# Designing an antibody Fv against a FlgD/Vpr Ig-like domain

An arginine stands in a loop of the target, a FlgD/Vpr Ig-like domain-containing protein, with lysines and acidic residues nearby. The binder is an antibody Fv that faces this charged surface. Nothing here is measured: the structures and outcomes all come from structure prediction.

Target sequence: MSGRGLRYYLGYPEPNPSRGKVMVEYSVPEDVKVRLGVYDVAGRRVRDLVSGRVKAGIHRLEWDRRDVRGRLLPSGVYFLRLEAGEFRKTRKLLLLGR

Starting design: VH: QVQLQQWGAGLLKPSETLSLTCAVYGGSFSNSAWSWIRQPPGKGLEWIGEIRSRGLAAYNPSLKSRVTISVDTSKNQFSLKLSSVTAADTAVYYCARIRVLDIPQGSGNWGQGTLVTVSS VL: DVVMTQSPLSLPVTPGEPASISCRSSQSLVATDGNNDLDWYLQKPGQSPQLLIYLASNRASGVPDRFSGSGSGTDFTLKISRVEAEDVGVYYCMQDLYNPNTFGQGTKVEIK

Backbone model:
């Protein structure tokens, strides 16, 4: 029942543009292995937000604008990408000066 | 308890397409990842790929150009096709269920295996 | 691909004695939910692999309590407290965090 009408979905990050933290929403219609990452304009993965198996449903998380080493990312254009099996979705994110 | 039974042709010539089918009995087909794994004689295990009941697939990048995994939910079956086989594809092929989040004791269910030999 | 390295590759044992198998991964296997996505399998001679341990430390249903798993991150261990004759076969670790799933090379356990 809860999985009916669900789809693989990546929401737009909020706020966008952002001066700080970013809320991210995604959904999956069945339990599945996912990877949700943040990438810079060169395509480098600067942060993994989710890696591993997740339950079917809607997932919301807060990203603190920090890279894998805990450093605040500089202003610029970034990309949020969800991968689940062969499913791929990407959203653009603009980080502003703090 | 979930049981997996597999079948398909075990002797192929080079360039043919390997085709195997796995049927799932005794449990829920939905909300699981249904996998194919192979083992060349005397060697280790290689994950080929998986499919979910709604048709989402994931493939080993090393085989992706030649592999298709399909599901038939009306029969609780899933299948493997591997095109353009060579002697390097000779192996025992297994269907399996990889762990499901809601099963506290794990699942690790494997079919009986099918030896596929690619002749010269 | 995540490389899984087992040690030793061959392990002759005497029944009744303990045995220990190491598995190391080239990347951390800690998922964002905190679990270590590392499983252990036993393939007895002539049989399909069977699950022994899931998520690094949990025994699968029907697995005797002489089997235990431990470790986190990149270093994992399977222990058999008292080896029995039925425990012979090849033991594999498998990571289930990254695509593709990858296995260790196997550790062949034999009776001396």
């Amino acid at each position: 029942m809860s999985g009916r009408g669900l789809r693989y979905y990546l929401g737009y990050p909020e706020p966008n543009p952002s001066r700080g933290k970013v809320m991210v929403e995604y959904s999956v219609p069945e339990d599945v292995k996912v990877r949700l990452g943040v990438y810079d304009v060169a395509g480098r993965r600067v942060r993994d937000l989710v890696s591993g198996r997740v339950k079917a449903g809607i997932h919301r998380l807060e990203w603190d604008r920090r890279d894998v080493r805990g450093r605040l990312l500089p202003s610029g254009v970034y990309f949020l990408r969800l991968e689940a099996g062969e499913f791929r979705k990407t959203r653009k994110l603009l980080l502003l000066g703090r | 308890q979930v049981q997996l039974q597999q079948w398909g042709a075990g002797l192929l010539k080079p360039s043919e397409t390997l085709s195997l089918t796995c049927a799932v009995y005794g449990g829920s087909f939905s909300n699981s990842a249904w996998s194919w794994i192979r083992q060349p004689p005397g060697k280790g295990l290689e994950w080929i790929g998986e499919i979910r009941s709604r048709g989402l697939a994931a493939y080993n990048p090393s085989l992706k150009s030649r592999v298709t995994i399909s599901v038939d939910t009306s029969k609780n079956q899933f299948s493997l096709k591997l095109s353009s086989v060579t002697a390097a594809d000779t192996a025992v092929y297994y269907c399996a269920r990889i762990r499901v989040l809601d099963i506290p004791q794990g699942s690790g269910n494997w079919g009986q295996g099918t030896l596929v030999t690619v002749s010269s | 691909d995540v490389v899984m390295t087992q040690s030793p590759l061959s392990l002759p044992v005497t029944p009744g004695e303990p045995a220990s198998i190491s598995c190391r991964s080239s990347q951390s296997l800690v998922a964002t939910d905190g679990n270590n996505d590392l499983d252990w399998y036993l393939q007895k001679p002539g049989q399909s692999p069977q699950l022994l341990i899931y998520l690094a430390s949990n025994r699968a249903s029907g697995v005797p309590d002489r089997f235990s798993g431990s470790g986190s991150g990149t270093d994992f261990t399977l222990k058999i407290s008292r080896v029995e004759a039925e425990d012979v076969g090849v033991y594999y670790c498998m990571q289930d965090l990254y695509n593709p799933n990858t296995f260790g090379q196997g550790t062949k356990v034999e009776i001396k």

Numbering is sequential along each chain. Binder residues carry the label VH or VL, and unlabelled residues, such as that arginine, R53, belong to the target. Each candidate is made from the best design so far, called the template, and compared with it.

## The VL loops and their VH partners

What happens when VH L101F is combined with VL T32W, D33F and D96E? The candidate comes out far behind in the prediction. In the template, VH L101 rests against D31, R53, V54 and K55. VL T32 touches V50 and hydrogen-bonds to the backbone of S51, VL D96 forms salt bridges with K33 and R53, and VL D33 has no steady partner. The candidate has no reliable placement on the target. The new aromatic rings may crowd the interface, but no single mutation can be blamed.

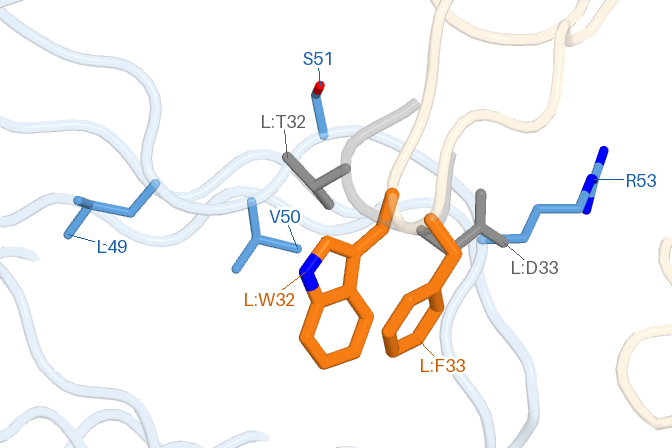
VL T32W and D33F overlaid on the template's pose near L49, V50, S51 and R53, with old side chains gray, new ones orange and target residues blue. The close-ups each come from a single predicted structure, whose polar contacts are dashed; some don't hold up in repeat predictions, and the text doesn't count them.

How does VH Y59E fare together with VL D33Y? This pair is expected to be a much weaker binder, and the prediction cannot settle on a pose. VH Y59 normally lies against E86 and hydrogen-bonds to it through its own backbone. A glutamate there would put one acid beside another, a plausible source of repulsion, though the added ring at VL 33 could also contribute.

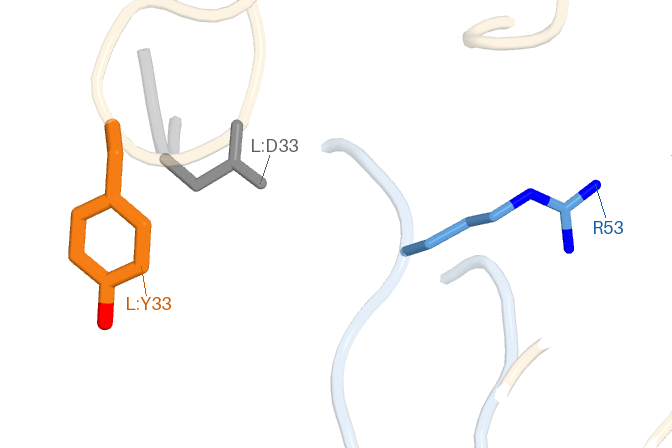
VL D33Y overlaid on the template's pose near R53.

What does VL Y98Q do on its own? It comes out ahead in the prediction and becomes the template. The tyrosine in CDR-L3 simply leans on R35, which sits in a strand. Glutamine keeps that contact and adds a hydrogen bond. Its flexible amide can accept a bond from the arginine's guanidinium group, which probably explains the gain.

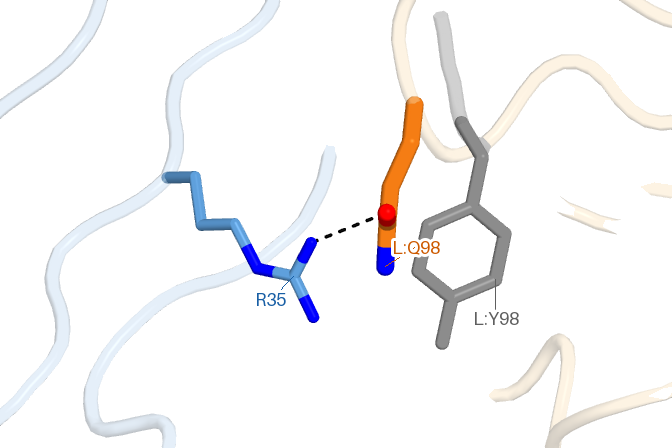
VL Y98Q beside R35.

Where does VH R99K lead when joined by VL T32N, L97M and N99A? The prediction puts this candidate far behind, with no dependable pose. VH R99 sits near the like charge of R53, and lysine keeps that charge. VL T32 and VL L97 both meet S51, where the replacements alter the shape of the contact. Alanine cannot make the side-chain hydrogen bond that VL N99 offers K33. Any of these changes could matter.

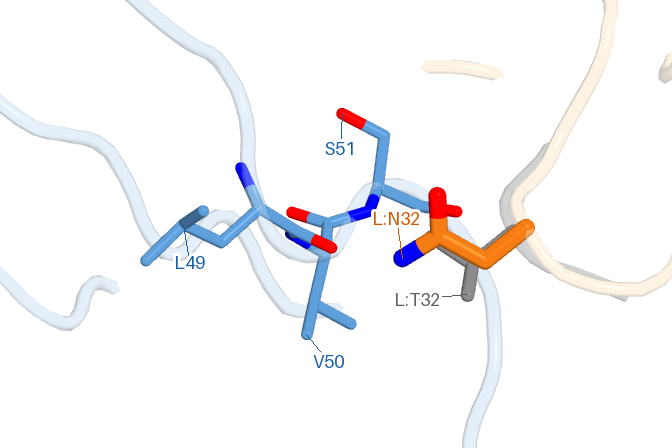
VL T32N overlaid on the template's pose near L49, V50 and S51.

What follows from pairing VH A58L with the reversal VL Q98Y? A weaker binder is expected. The leucine extends the alanine's contact with G85 to V32 and K33. The restored tyrosine lies against S51 and G52, and the bond to R35 is gone. VL D33 gains contact with K55 and VL L97 with R53, while VH R54 leaves P29 and E30 and VH L56 leaves G85. The result agrees with the earlier preference for glutamine, but leaves the leucine's own effect unknown.

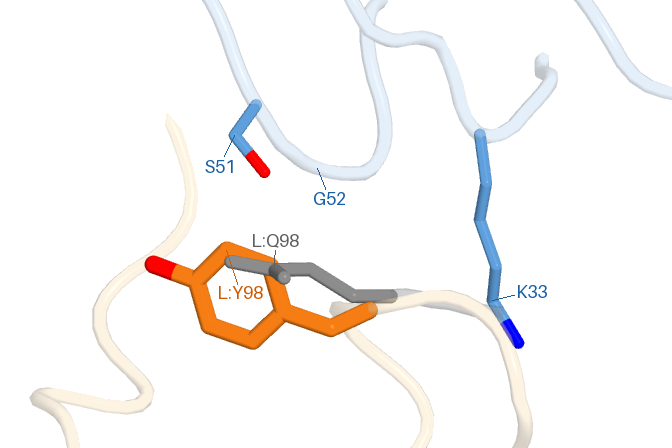
VL Q98Y near K33, S51 and G52, with the template overlaid on the candidate's pose.

What about VH L101F with VL D96H, L97A and Q98M? This candidate falls far behind in the prediction and has no trustworthy pose. Histidine removes the negative charge that pairs with K33 and R53, alanine offers less surface to S51, and methionine lacks the amide that bonds to R35. Phenylalanine also enlarges the side chain facing D31 and R53. The loss of polar partners is a reasonable suspect, though none is tested separately.

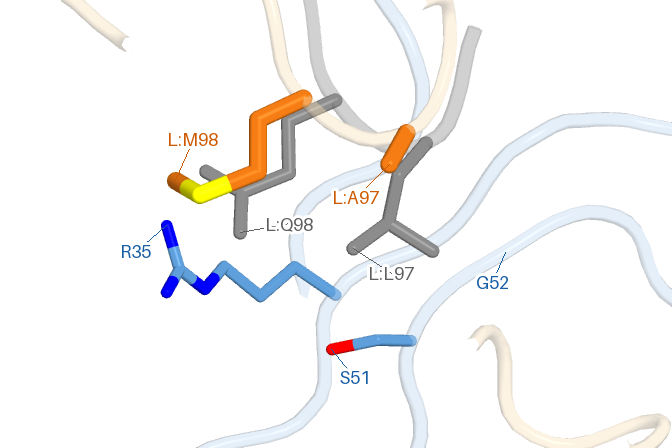
VL Q98M and L97A overlaid on the template's pose near R35, S51 and G52.

## CDR-H2 and the loops it faces

How much does VH L56I matter? The candidate is expected to be a far weaker binder. Leucine nestles among Y8, A84, G85 and F87, whereas isoleucine touches only Y8 and E30. The backbone hydrogen bond between VH A57 and E86 also disappears. New contacts, including a salt bridge from VH E50 to R53 and a hydrogen bond from VL Q27 to R35, do not compensate. The two side chains are isomers, so shape is the likely cause: isoleucine branches next to the backbone and seems unable to sit in the same patch.

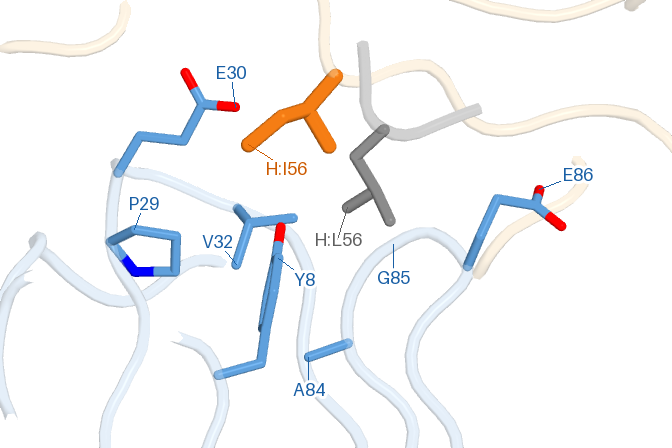
VH L56I among Y8, P29, E30, V32, A84, G85 and E86.

What is the effect of VH R54L with VL N101M? The pair comes out far behind in the prediction, which finds no convincing arrangement for the complex. In the template, VH R54 lies along P29 and E30, and VL N101 hydrogen-bonds to K33. Both mutations put a nonpolar side chain beside a charged target residue, which may be the cost.

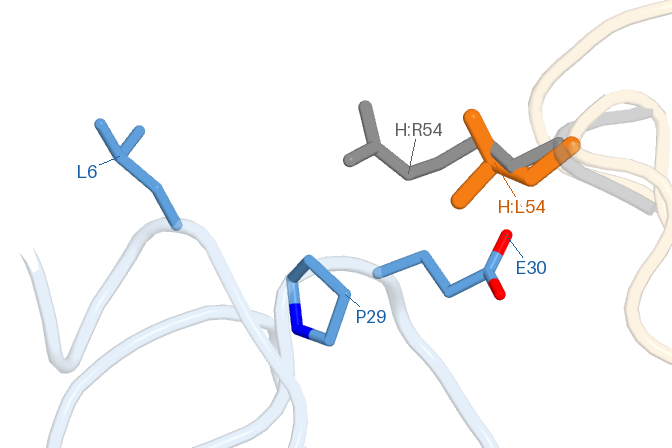
VH R54L overlaid on the template's pose near L6, P29 and E30.

How do VH L56M and A58L perform together? They give what is expected to be a weaker binder. Methionine keeps only G85 from the patch that VH L56 occupies, and the leucine at VH 58 trades G85 for K33. VH A57 loses its backbone bond to E86, and VH R54 loses P29 and E30. Gains elsewhere, such as a backbone hydrogen bond from VH D102 to D31, fall short. CDR-H2 appears to have slipped from its seat.

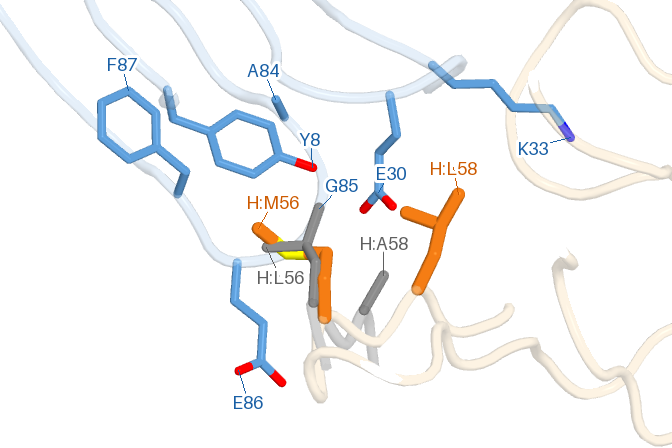
VH L56M and A58L near Y8, E30, K33, A84, G85, E86 and F87.

## The VH loops and the charged surface

What comes of VH A33S and I98S? The candidate moves ahead in the prediction, and both serines pass into the template. Neither position has a steady target contact before or after. Elsewhere, the backbone of VH R99 gains a hydrogen bond to R53 and that of VL D96 gains one to K33, while VH R54 loses P29. The serines may help the loops settle, but direct contacts do not explain the gain or show which one matters.

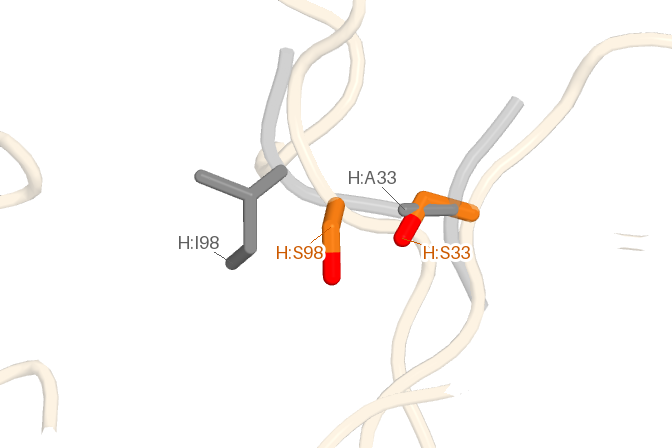
VH I98S and A33S, with no target residue close enough to be drawn.

How does the prediction treat VH L56M, A57W and Y59L with VL N101D? It places them behind the template. Methionine holds Y8 and G85 but loses A84. Tryptophan keeps the backbone bond to E86 and adds packing there, while the leucine at VH 59 keeps its backbone bond but no longer lies against E86. The new aspartate forms a salt bridge with K33 as VL D96 loses its own, so that bridge merely changes hands. With VH R54 also leaving E30, the losses seem to outweigh the additions.

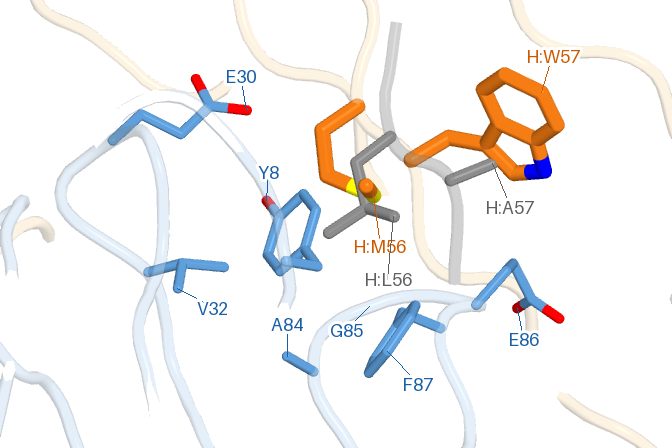
VH L56M and A57W near Y8, E30, V32, A84, G85, E86 and F87.

What does VH R54K change? The candidate comes out about level in the prediction, so the template stays. Lysine lies against E30 as arginine does and adds a hydrogen bond to the backbone of P29, with no clear benefit. Either long, positive side chain appears to suit this acidic spot.

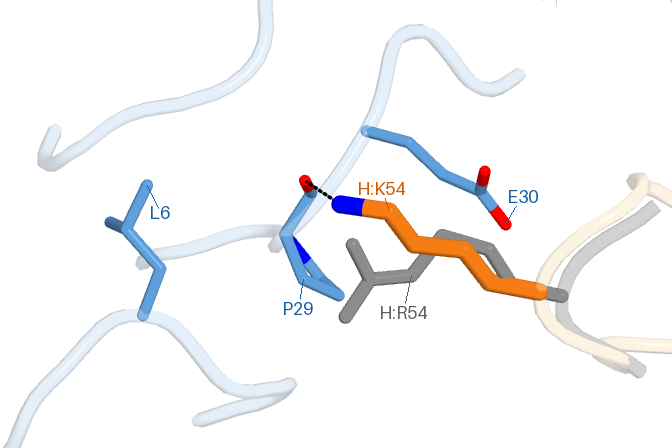
VH R54K near L6, P29 and E30.

What happens with the charge reversal VH R99E? A far weaker binder is expected, and no reliable pose emerges. On charge alone this is surprising, because VH R99 sits near R53 and glutamate should attract it. However, the template's arginine also packs against R53 and bonds to it through the backbone. It may support the shape of CDR-H3, and the earlier candidate carrying lysine there also fares badly, although the contacts do not establish a cause.

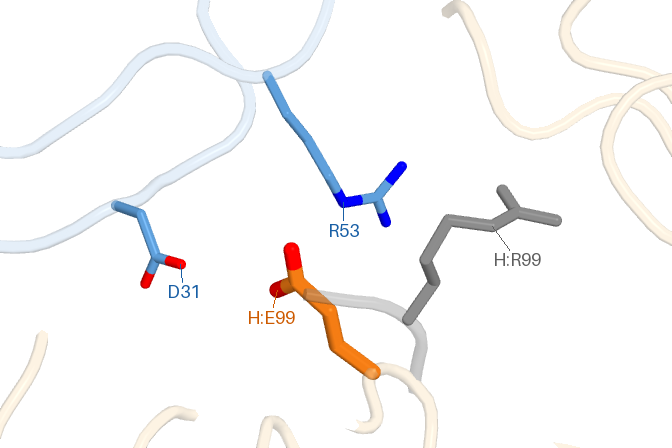
VH R99E overlaid on the template's pose near D31 and R53.

Where do VH R52F, L56A and Y59E with VL D96N leave the design? They leave it far behind in the prediction. Phenylalanine touches E30 and V32 but gives up the arginine's salt bridge to E30 and its bond to the D31 backbone. Alanine only grazes Y8 and E30. The new glutamate sits near the like charge of E86, and framework residue VH K64 loses its salt bridge there. Asparagine still hydrogen-bonds to R53 but cannot form the aspartate's bridges to K33 and R53. A new bridge from VH E50 to K33 evidently does not offset these losses.

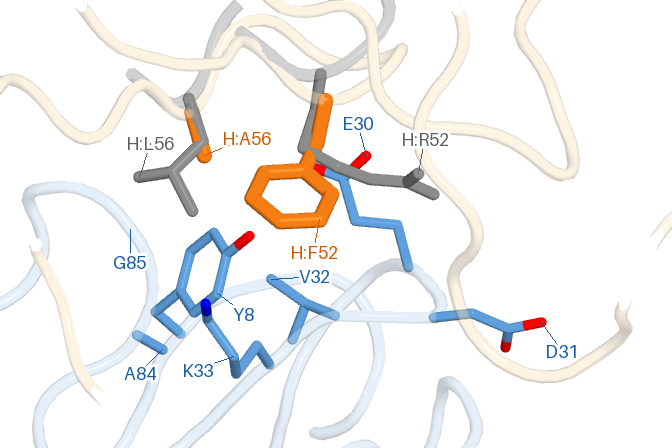
VH L56A and R52F near Y8, E30, D31, V32, K33, A84 and G85.

What results from VH N31G, R52G and R54K with VL T32S? The candidate is expected to be a stronger binder and becomes the template. VH N31 has no steady contact by this stage, and its replacement just brushes D31. Glycine at VH 52 gives up the salt bridge to E30 and the bond to D31, but VH S53 now hydrogen-bonds to E30 through both side chain and backbone. VH K54 lies along P29 and E30 and adds its own backbone bond to E30. VL S32 keeps the bonds to S51 and touches V50.

VH E50 also gains a salt bridge with R53, while VH L56 loses G85 and VH Y59 loses its bond to E86. Removing the bulky arginine may let CDR-H2 fit more closely around E30. No mutation can take the credit alone, and VH R54K by itself makes little difference.

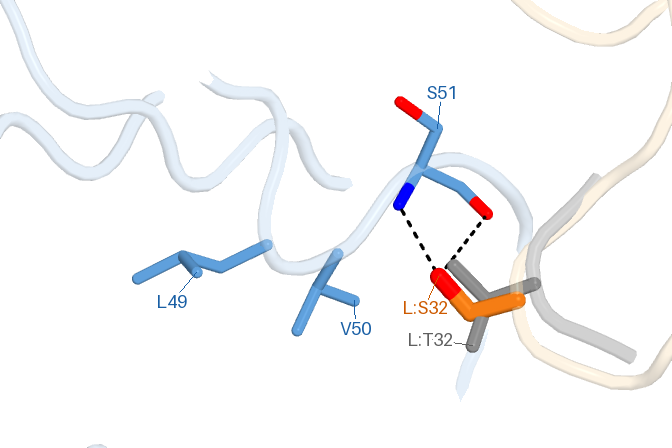
VL T32S near L49, V50 and S51.

## The whole interface

The best design overall carries VH N31G, A33S, R52G, R54K and I98S with VL T32S and Y98Q. It comes out far ahead of the starting design in the prediction, with a confidently modelled interface.

Final design: VH: QVQLQQWGAGLLKPSETLSLTCAVYGGSFSGSSWSWIRQPPGKGLEWIGEIGSKGLAAYNPSLKSRVTISVDTSKNQFSLKLSSVTAADTAVYYCARSRVLDIPQGSGNWGQGTLVTVSS VL: DVVMTQSPLSLPVTPGEPASISCRSSQSLVASDGNNDLDWYLQKPGQSPQLLIYLASNRASGVPDRFSGSGSGTDFTLKISRVEAEDVGVYYCMQDLQNPNTFGQGTKVEIK

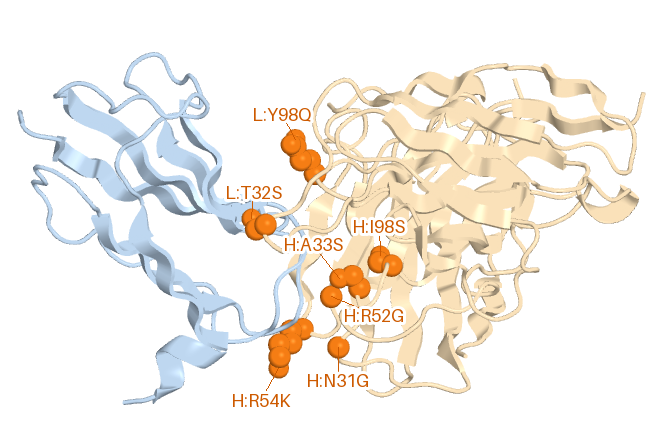
The final complex, with the target pale blue, the binder pale orange and side chains that differ from the start shown as orange spheres.

The clearest preferences in the predictions come from single mutations: leucine at VH 56 for the patch around Y8, A84 and F87, glutamine at VL 98 for R35, and arginine over glutamate at VH 99. Arginine and lysine serve about equally at VH 54, beside P29 and E30.

With less certainty, the predictions favor acids at VL 96 and VH 50 facing R53, with VL D96 and the amides of VL N99 and N101 meeting K33. The best design also keeps VH L101 against the R53 loop, VH D102 paired with K55, and a small hydroxyl residue at VL 32 beside S51. It meets E30 with VH S53, next to a glycine at VH 52, and holds E86 with the backbone of VH A57, the ring of VH Y59 and the charge of VH K64.

The predictions argue against isoleucine at VH 56 and an acid at VH 99. From combined mutations only, they also caution against an acid at VH 59, large side chains at VH 58 or VL 32 and 33, phenylalanine at VH 101, and nonpolar replacements for the residues that meet K33 and R35.